Q: The target is a DUF559 domain-containing protein from Alphaproteobacteria, or possibly one domain of it.

Target sequence: MSLRDKLTDAERILWSRLKGRQLGGWQFRTQHPISPYIVDFAVVKLKLAIELDGATHSTAEERANDERRRTSLEGHGWSVLRFWNAEVYNNLEGVLASIEARLPPRA

The starting design, a 78-residue minibinder: MDELDRRMEETAKEGDSEDDLLAARLVFAPLYQAQLRREQPGLSQEQINRKVDRKMDDFARLFRRLLGEKLRERARRQ

In silico complex, binder last:
């Protein structure tokens, strides 16, 4: 099963810029488990998670579920950055800058 | 149907790979956002993001349907 079969279009676009240590020299992983959740991208060494949200995150119930997810991830020591899919499409360089701001310089 | 919709349909008809679709999303999403801001100035950024995401998903479904037809047609002719 190829990586393309597991990722959304927004995730594939962002991954094309994160893979291979392209951003700050850091290793990103896709679809990383942090039980009971799977996060879209992770820098495991930094406990940094990145999440891309589509239009389906609009109801009050969906927002409450997102808050429980965020609280759980933070309770396990993870920092979470969240972006809309539309931000990846409309402002990829801004998304990358926001992520890079969370990455310490490598020695 | 407006000019942006026509361009998107033409691009979907001409598209030949998943990479073409991803490139097209990066072209059309900012154009649609600009159109929304011009035509519906009261929308919040969150509302714009939702509409752009839905529009791009609709485009992707069309693009993939047409791509699949092209690939099946090519396989049958080979």
């Amino acid at each position: 099963m190829s990586l393309r079969d597991k990722l959304t279009d927004a995730e594939r676009i962002l991954w094309s810029r994160l893979k291979g240590r392209q951003l700050g020299g850091w290793q990103f992983r896709t679809q990383h488990p942090i039980s009971p959740y799977i996060v879209d991208f992770a820098v495991v060494k930094l406990k940094l998670a990145i999440e891309l949200d589509g239009a389906t995150h609009s109801t009050a119930e969906e927002r409450a579920n997102d808050e429980r997810r965020r609280t759980s991830l933070e309770g396990h020591g993870w920092s979470v950055l969240r972006f809309w899919n539309a931000e990846v499409y409309n402002n990829l360089e801004g998304v990358l800058a926001s992520i890079e701001a969370r990455l310490p310089p490598r020695a | 149907m407006d000019e942006l919709d026509r361009r998107m349909e033409e691009t979907a008809k001409e598209g030949d790979s998943e990479d073409d679709l991803l490139a097209a999303r990066l072209v059309f999403a900012p154009l649609y956002q600009a159109q929304l801001r011009r035509e519906q100035p009261g929308l919040s950024q969150e509302q714009i993001n939702r509409k752009v995401d839905r529009k791009m998903d609709d485009f992707a479904r069309l693009f993939r349907r047409l791509l699949g037809e092209k690939l099946r047609e090519r396989a049958r002719r080979q």

What is the site like?

A: It is mostly helical, spanning the target's D9, R12, I13, N85 to N90, and L92, with W84 on a strand and G54, A55 and S58 in loops. Every structure and binding outcome here comes from computation rather than experiment.

Q: How does the binder fare with P30I/D53N?

A: It ranks worse than the start. The edits replace a proline in helix 2 and neutralize an acid in helix 3, but neither design is placed reliably on the target, so contacts offer no explanation.

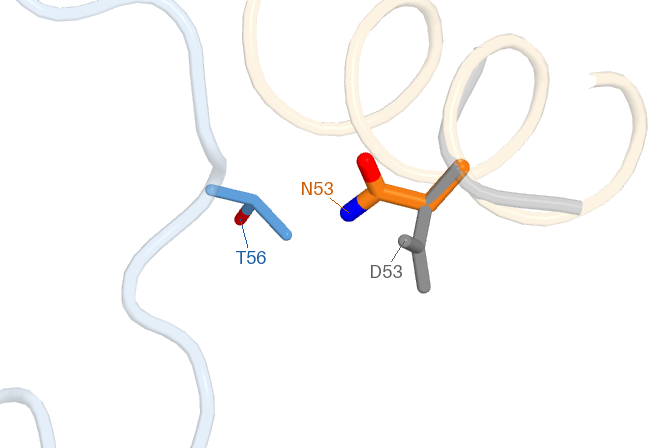
D53N near target T56, with the old binder laid onto the new pose; close-ups show the old side chain gray, the new one orange and target residues blue. The close-ups each come from a single predicted structure, whose polar contacts are dashed; the description keeps to bonds found in a majority of the models.

Q: What about L26I/D53E?

A: This variant scores below the start. It moves a side-chain branch closer to the backbone of helix 2 and lengthens the acid in helix 3. The pose remains uncertain, and the two effects cannot be separated.

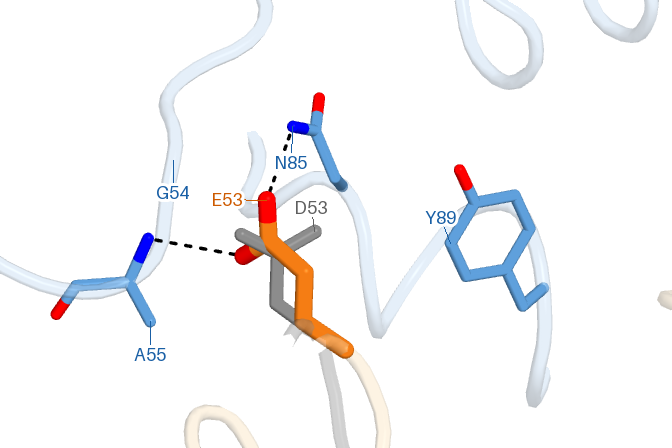
D53E with target G54, A55, N85 and Y89.

Q: And V52H/R64L, both in helix 3?

A: The pair is predicted to be harmful. A hydrophobic side chain turns polar and a charged one turns hydrophobic, with no dependable pose to show which matters.

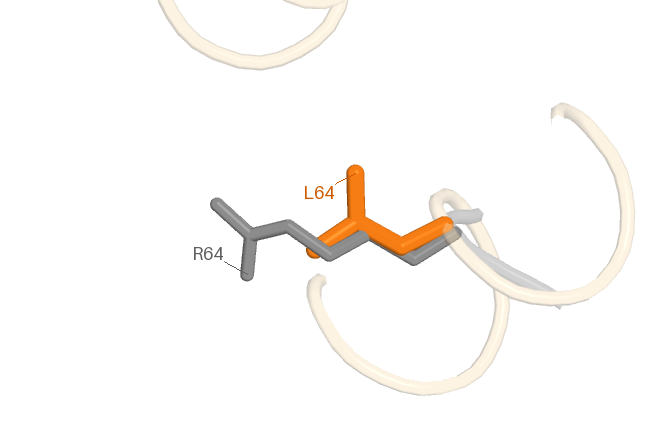
R64L, with the old binder laid onto the new pose and no target residue close enough to draw.

Q: What does V52L do alone?

A: Predicted affinity falls relative to the start. Leucine adds hydrophobic bulk to helix 3, but the binder's placement is too uncertain to suggest a cause.

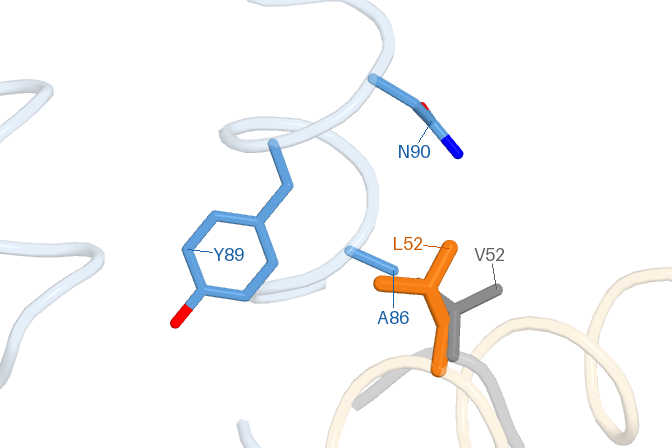
V52L with target A86, Y89 and N90.

Q: How about R50G?

A: It ranks far better and becomes the best design so far. The binder now takes a credible pose, with G50 in helix 3 just grazing target A55. Glycine offers almost no contact and usually destabilizes helices, so the gain may come from removing a long, charged side chain that obstructs the approach to this loop.

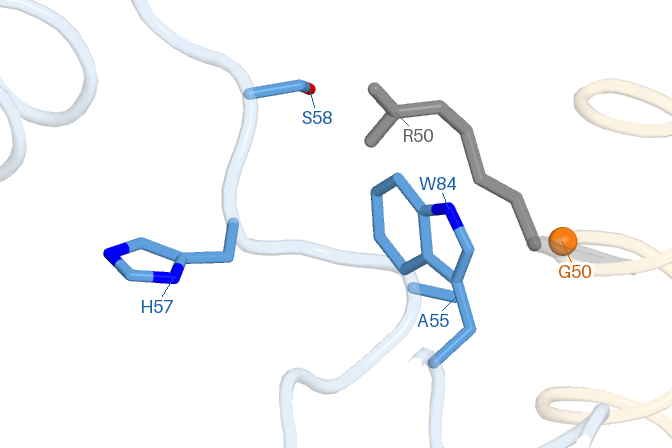
R50G with target A55, H57, S58 and W84.

Q: With R50G carried forward, what does E18R/R64Y do?

A: Predicted affinity falls sharply, and the pose becomes unreliable. Beforehand, binder E18 in helix 2 forms a salt bridge with target R12, and binder R64 in helix 3 forms one with target D9, though each also lies near a like charge. Losing this complementary pairing is a likely cause, but neither edit is isolated.

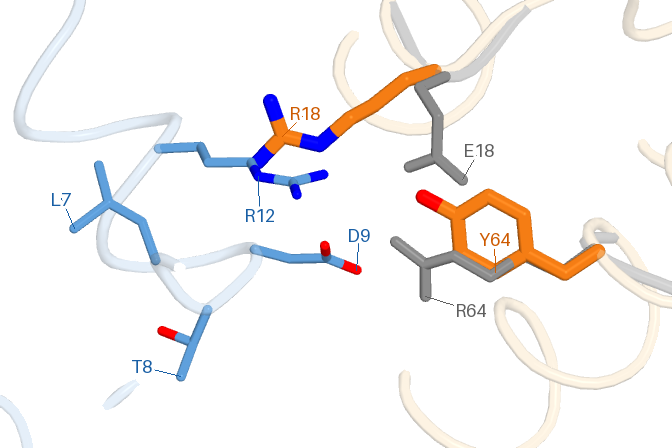
E18R/R64Y laid onto the earlier pose, with target L7, T8, D9 and R12.

Q: What happens with L22F?

A: It scores far below the best design so far. The binder's L22, in helix 2, rests against target D9, R12 and I13. With phenylalanine no clear pose emerges, suggesting that the rigid ring is too large for that space.

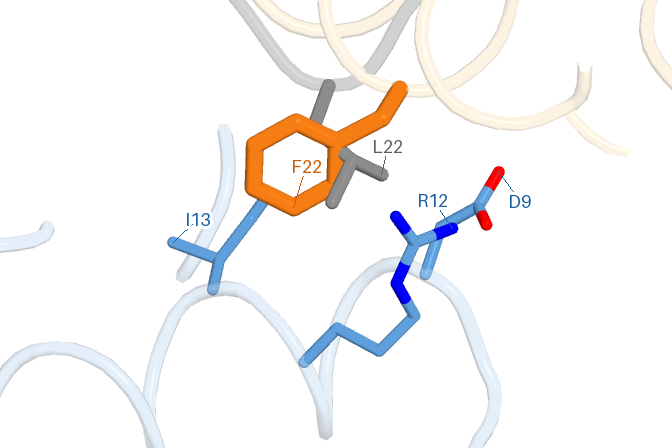
L22F with target D9, R12 and I13.

Q: And E18K/N49L?

A: This variant ranks far worse and has no trustworthy placement. Lysine puts a positive charge where binder E18 pairs with target R12, while leucine replaces a helix 3 asparagine lying against target W84 and A86. Charge reversal at position 18 is a plausible cause, though N49L may contribute.

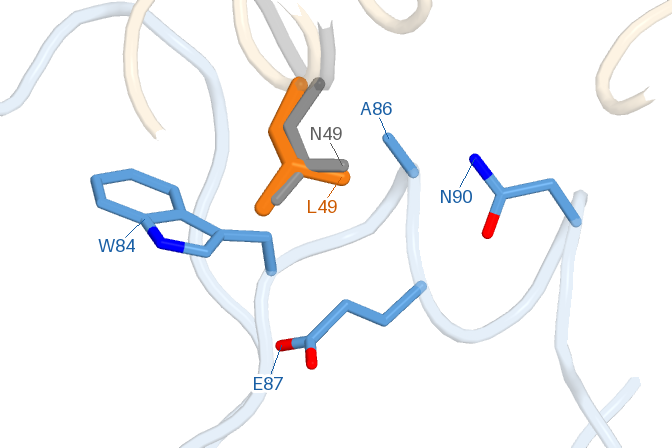
N49L with target W84, A86, E87 and N90.

Q: What comes of R25I/D53E?

A: Predicted affinity rises greatly, and both edits join R50G in the best design so far. In helix 2, R25 has a salt bridge to target D9 and a hydrogen bond to target Y89. Isoleucine gives up those bonds, still packs against both residues and adds target I13.

In helix 3, E53 keeps the aspartate's hydrogen bond to the backbone of target A55. Its longer side chain also meets target G54 and N85, hydrogen bonding to the latter. Elsewhere, binder L26 gains target L92, while binder N49 loses target W84. Better hydrophobic packing and longer polar reach may both help, but D53E also appears in an earlier, lower-ranked variant, so its value may depend on context.

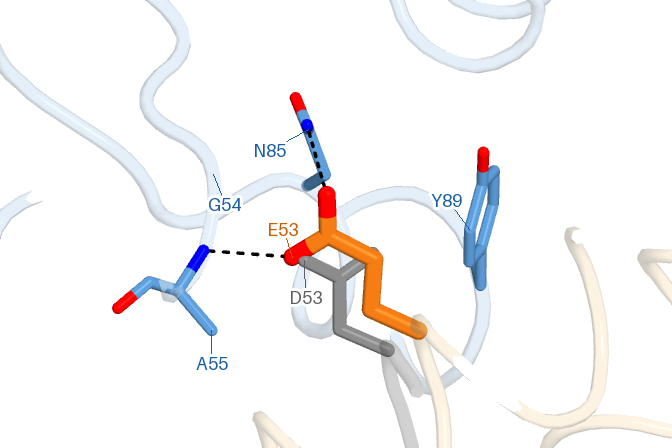
D53E with target G54, A55, N85 and Y89.

Q: From there, how does L26W fare?

A: It is predicted to be very harmful. The binder's L26, in helix 2, sits against a hydrophobic patch of target I13, Y89 and L92. Tryptophan keeps L92 but trades the others for target E93, probably because it cannot fit where leucine does.

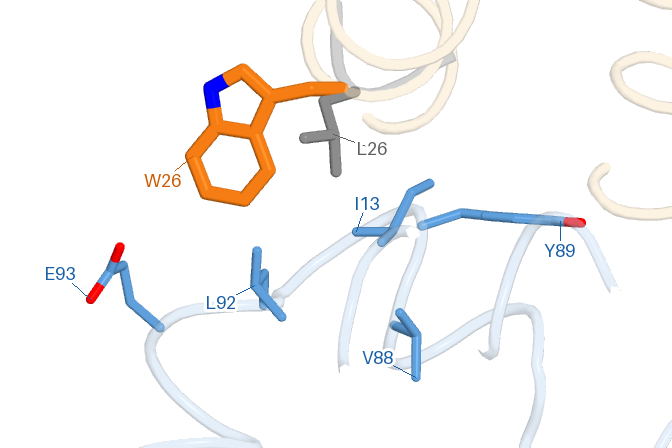
L26W with target I13, V88, Y89, L92 and E93.

Q: What about A29K?

A: It ranks far worse. The binder's small A29, in helix 2, lies against target Y89, and lysine leaves the pose unresolved. Either its length or its charge could be responsible.

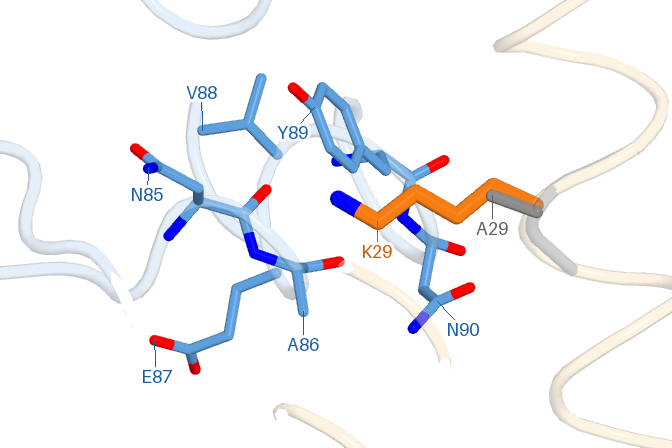
A29K laid onto the earlier pose, with target N85 through N90.

Q: And A29F at the same position?

A: That scores far below the best design so far as well, again without a reliable pose. Since a charged chain and a neutral ring both fare badly, limited room beside target Y89 is the simplest inference.

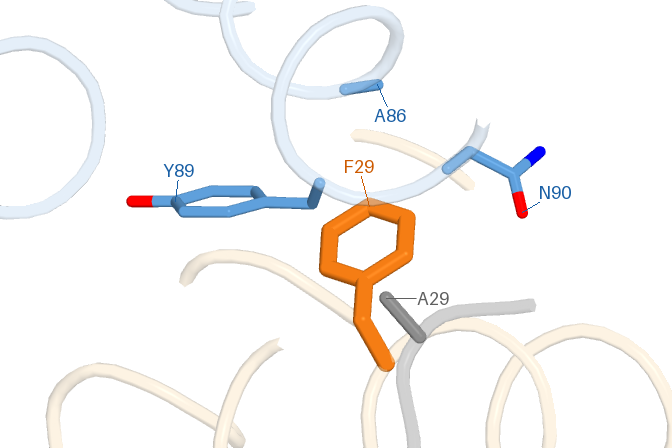
A29F with target A86, Y89 and N90.

Q: What does L22D do?

A: It is predicted to be harmless, ranking about the same, and is not carried forward. Aspartate keeps contact with target I13 and swaps leucine's packing against target D9 and R12 for a salt bridge to R12. Binder D57 also comes near the like-charged target D9. The new attraction may roughly offset that repulsion and the lost packing.

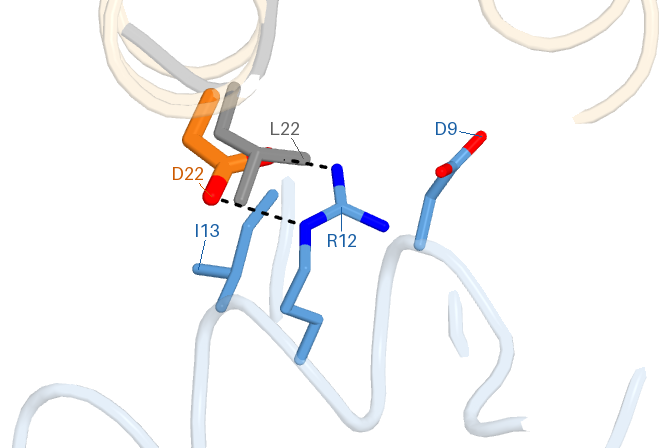
L22D with target D9, R12 and I13.

Q: How does R64L fare on its own?

A: Predicted affinity falls steeply. The arginine's salt bridge to target D9 disappears, and leucine finds no lasting contact. The pose shifts, taking binder E53 off target G54 and binder E18 away from target D9. This suggests that the bridge helps hold helix 3 in place.

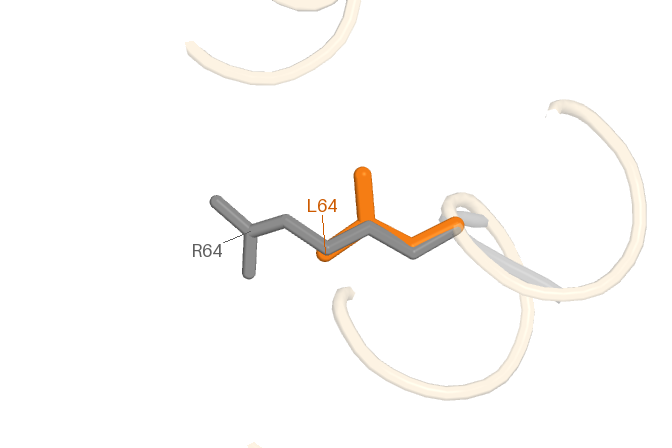
R64L, with the old binder laid onto the new pose and no target residue within drawing range.

Q: What about N49F?

A: It is predicted to be helpful and becomes part of the best design so far. Asparagine at this helix 3 position touches only target A86, whereas phenylalanine spans target W84, A86 and E87. Binder A29 gains contact with target N90, while binder Q33 loses its packing there and binder I25 leaves target D9. The ring's broader coverage probably outweighs those losses.

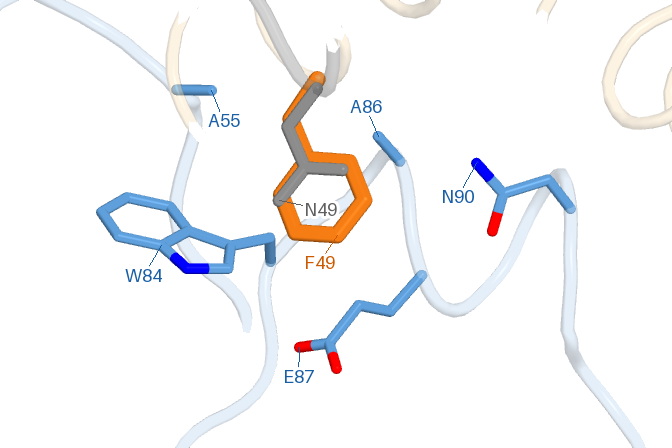
N49F with target A55, W84, A86, E87 and N90.

Q: And R64V?

A: The variant ranks far worse, and its placement is uncertain. Valine cannot replace the arginine's salt bridge to target D9, and it is less suited to a helix. Since helix-friendly leucine also fares badly, lost charge and reach are the likelier explanation.

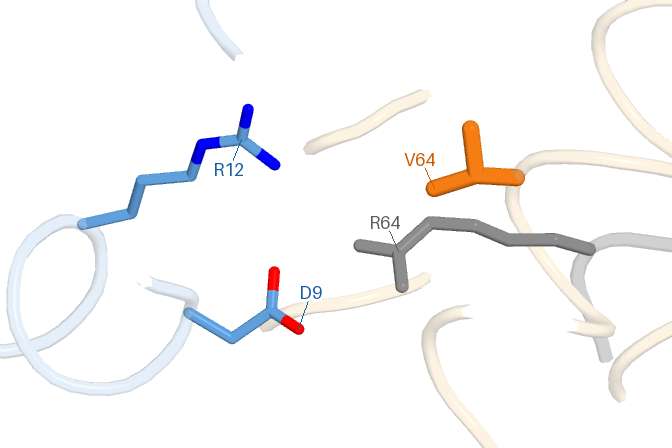
R64V with target D9 and R12.

Q: Which design is best overall?

A: The one carrying R25I/N49F/R50G/D53E, which ranks far better than the start and has a confidently predicted interface.

Its sequence: MDELDRRMEETAKEGDSEDDLLAAILVFAPLYQAQLRREQPGLSQEQIFGKVERKMDDFARLFRRLLGEKLRERARRQ

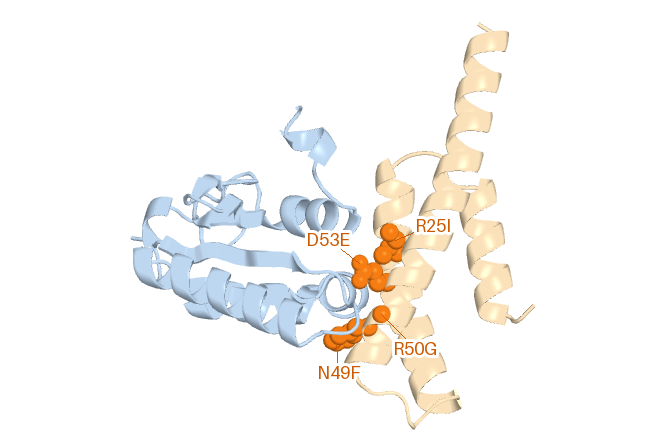
The whole final complex, with the target pale blue, the binder pale orange and side chains that differ from the start as orange spheres.

Q: What does this target want from a binder?

A: The predictions favor two helices with closely fitted packing and matched charges. On binder helix 2, that means medium aliphatic side chains, I25 and L26, against the target's I13, Y89 and L92 patch, and a small A29 beside target Y89. Position 22 accepts leucine or aspartate. Binder P30 and Q33 meet target N90, though no variant isolates their roles.

On binder helix 3, they favor phenylalanine at 49 over target W84, A86 and E87, and glycine rather than arginine at 50. Binder E53, favored together with I25, hydrogen bonds to target A55 and N85, while binder V52 and M56 rest against target A86 and Y89 respectively. The target's D9 calls for arginine at binder position 64, and its R12 probably for an acid at 18.

The predictions argue against aromatic rings at binder positions 22 and 26, large side chains at 29, aliphatic replacements at 64 and, less certainly, positive charge at 18.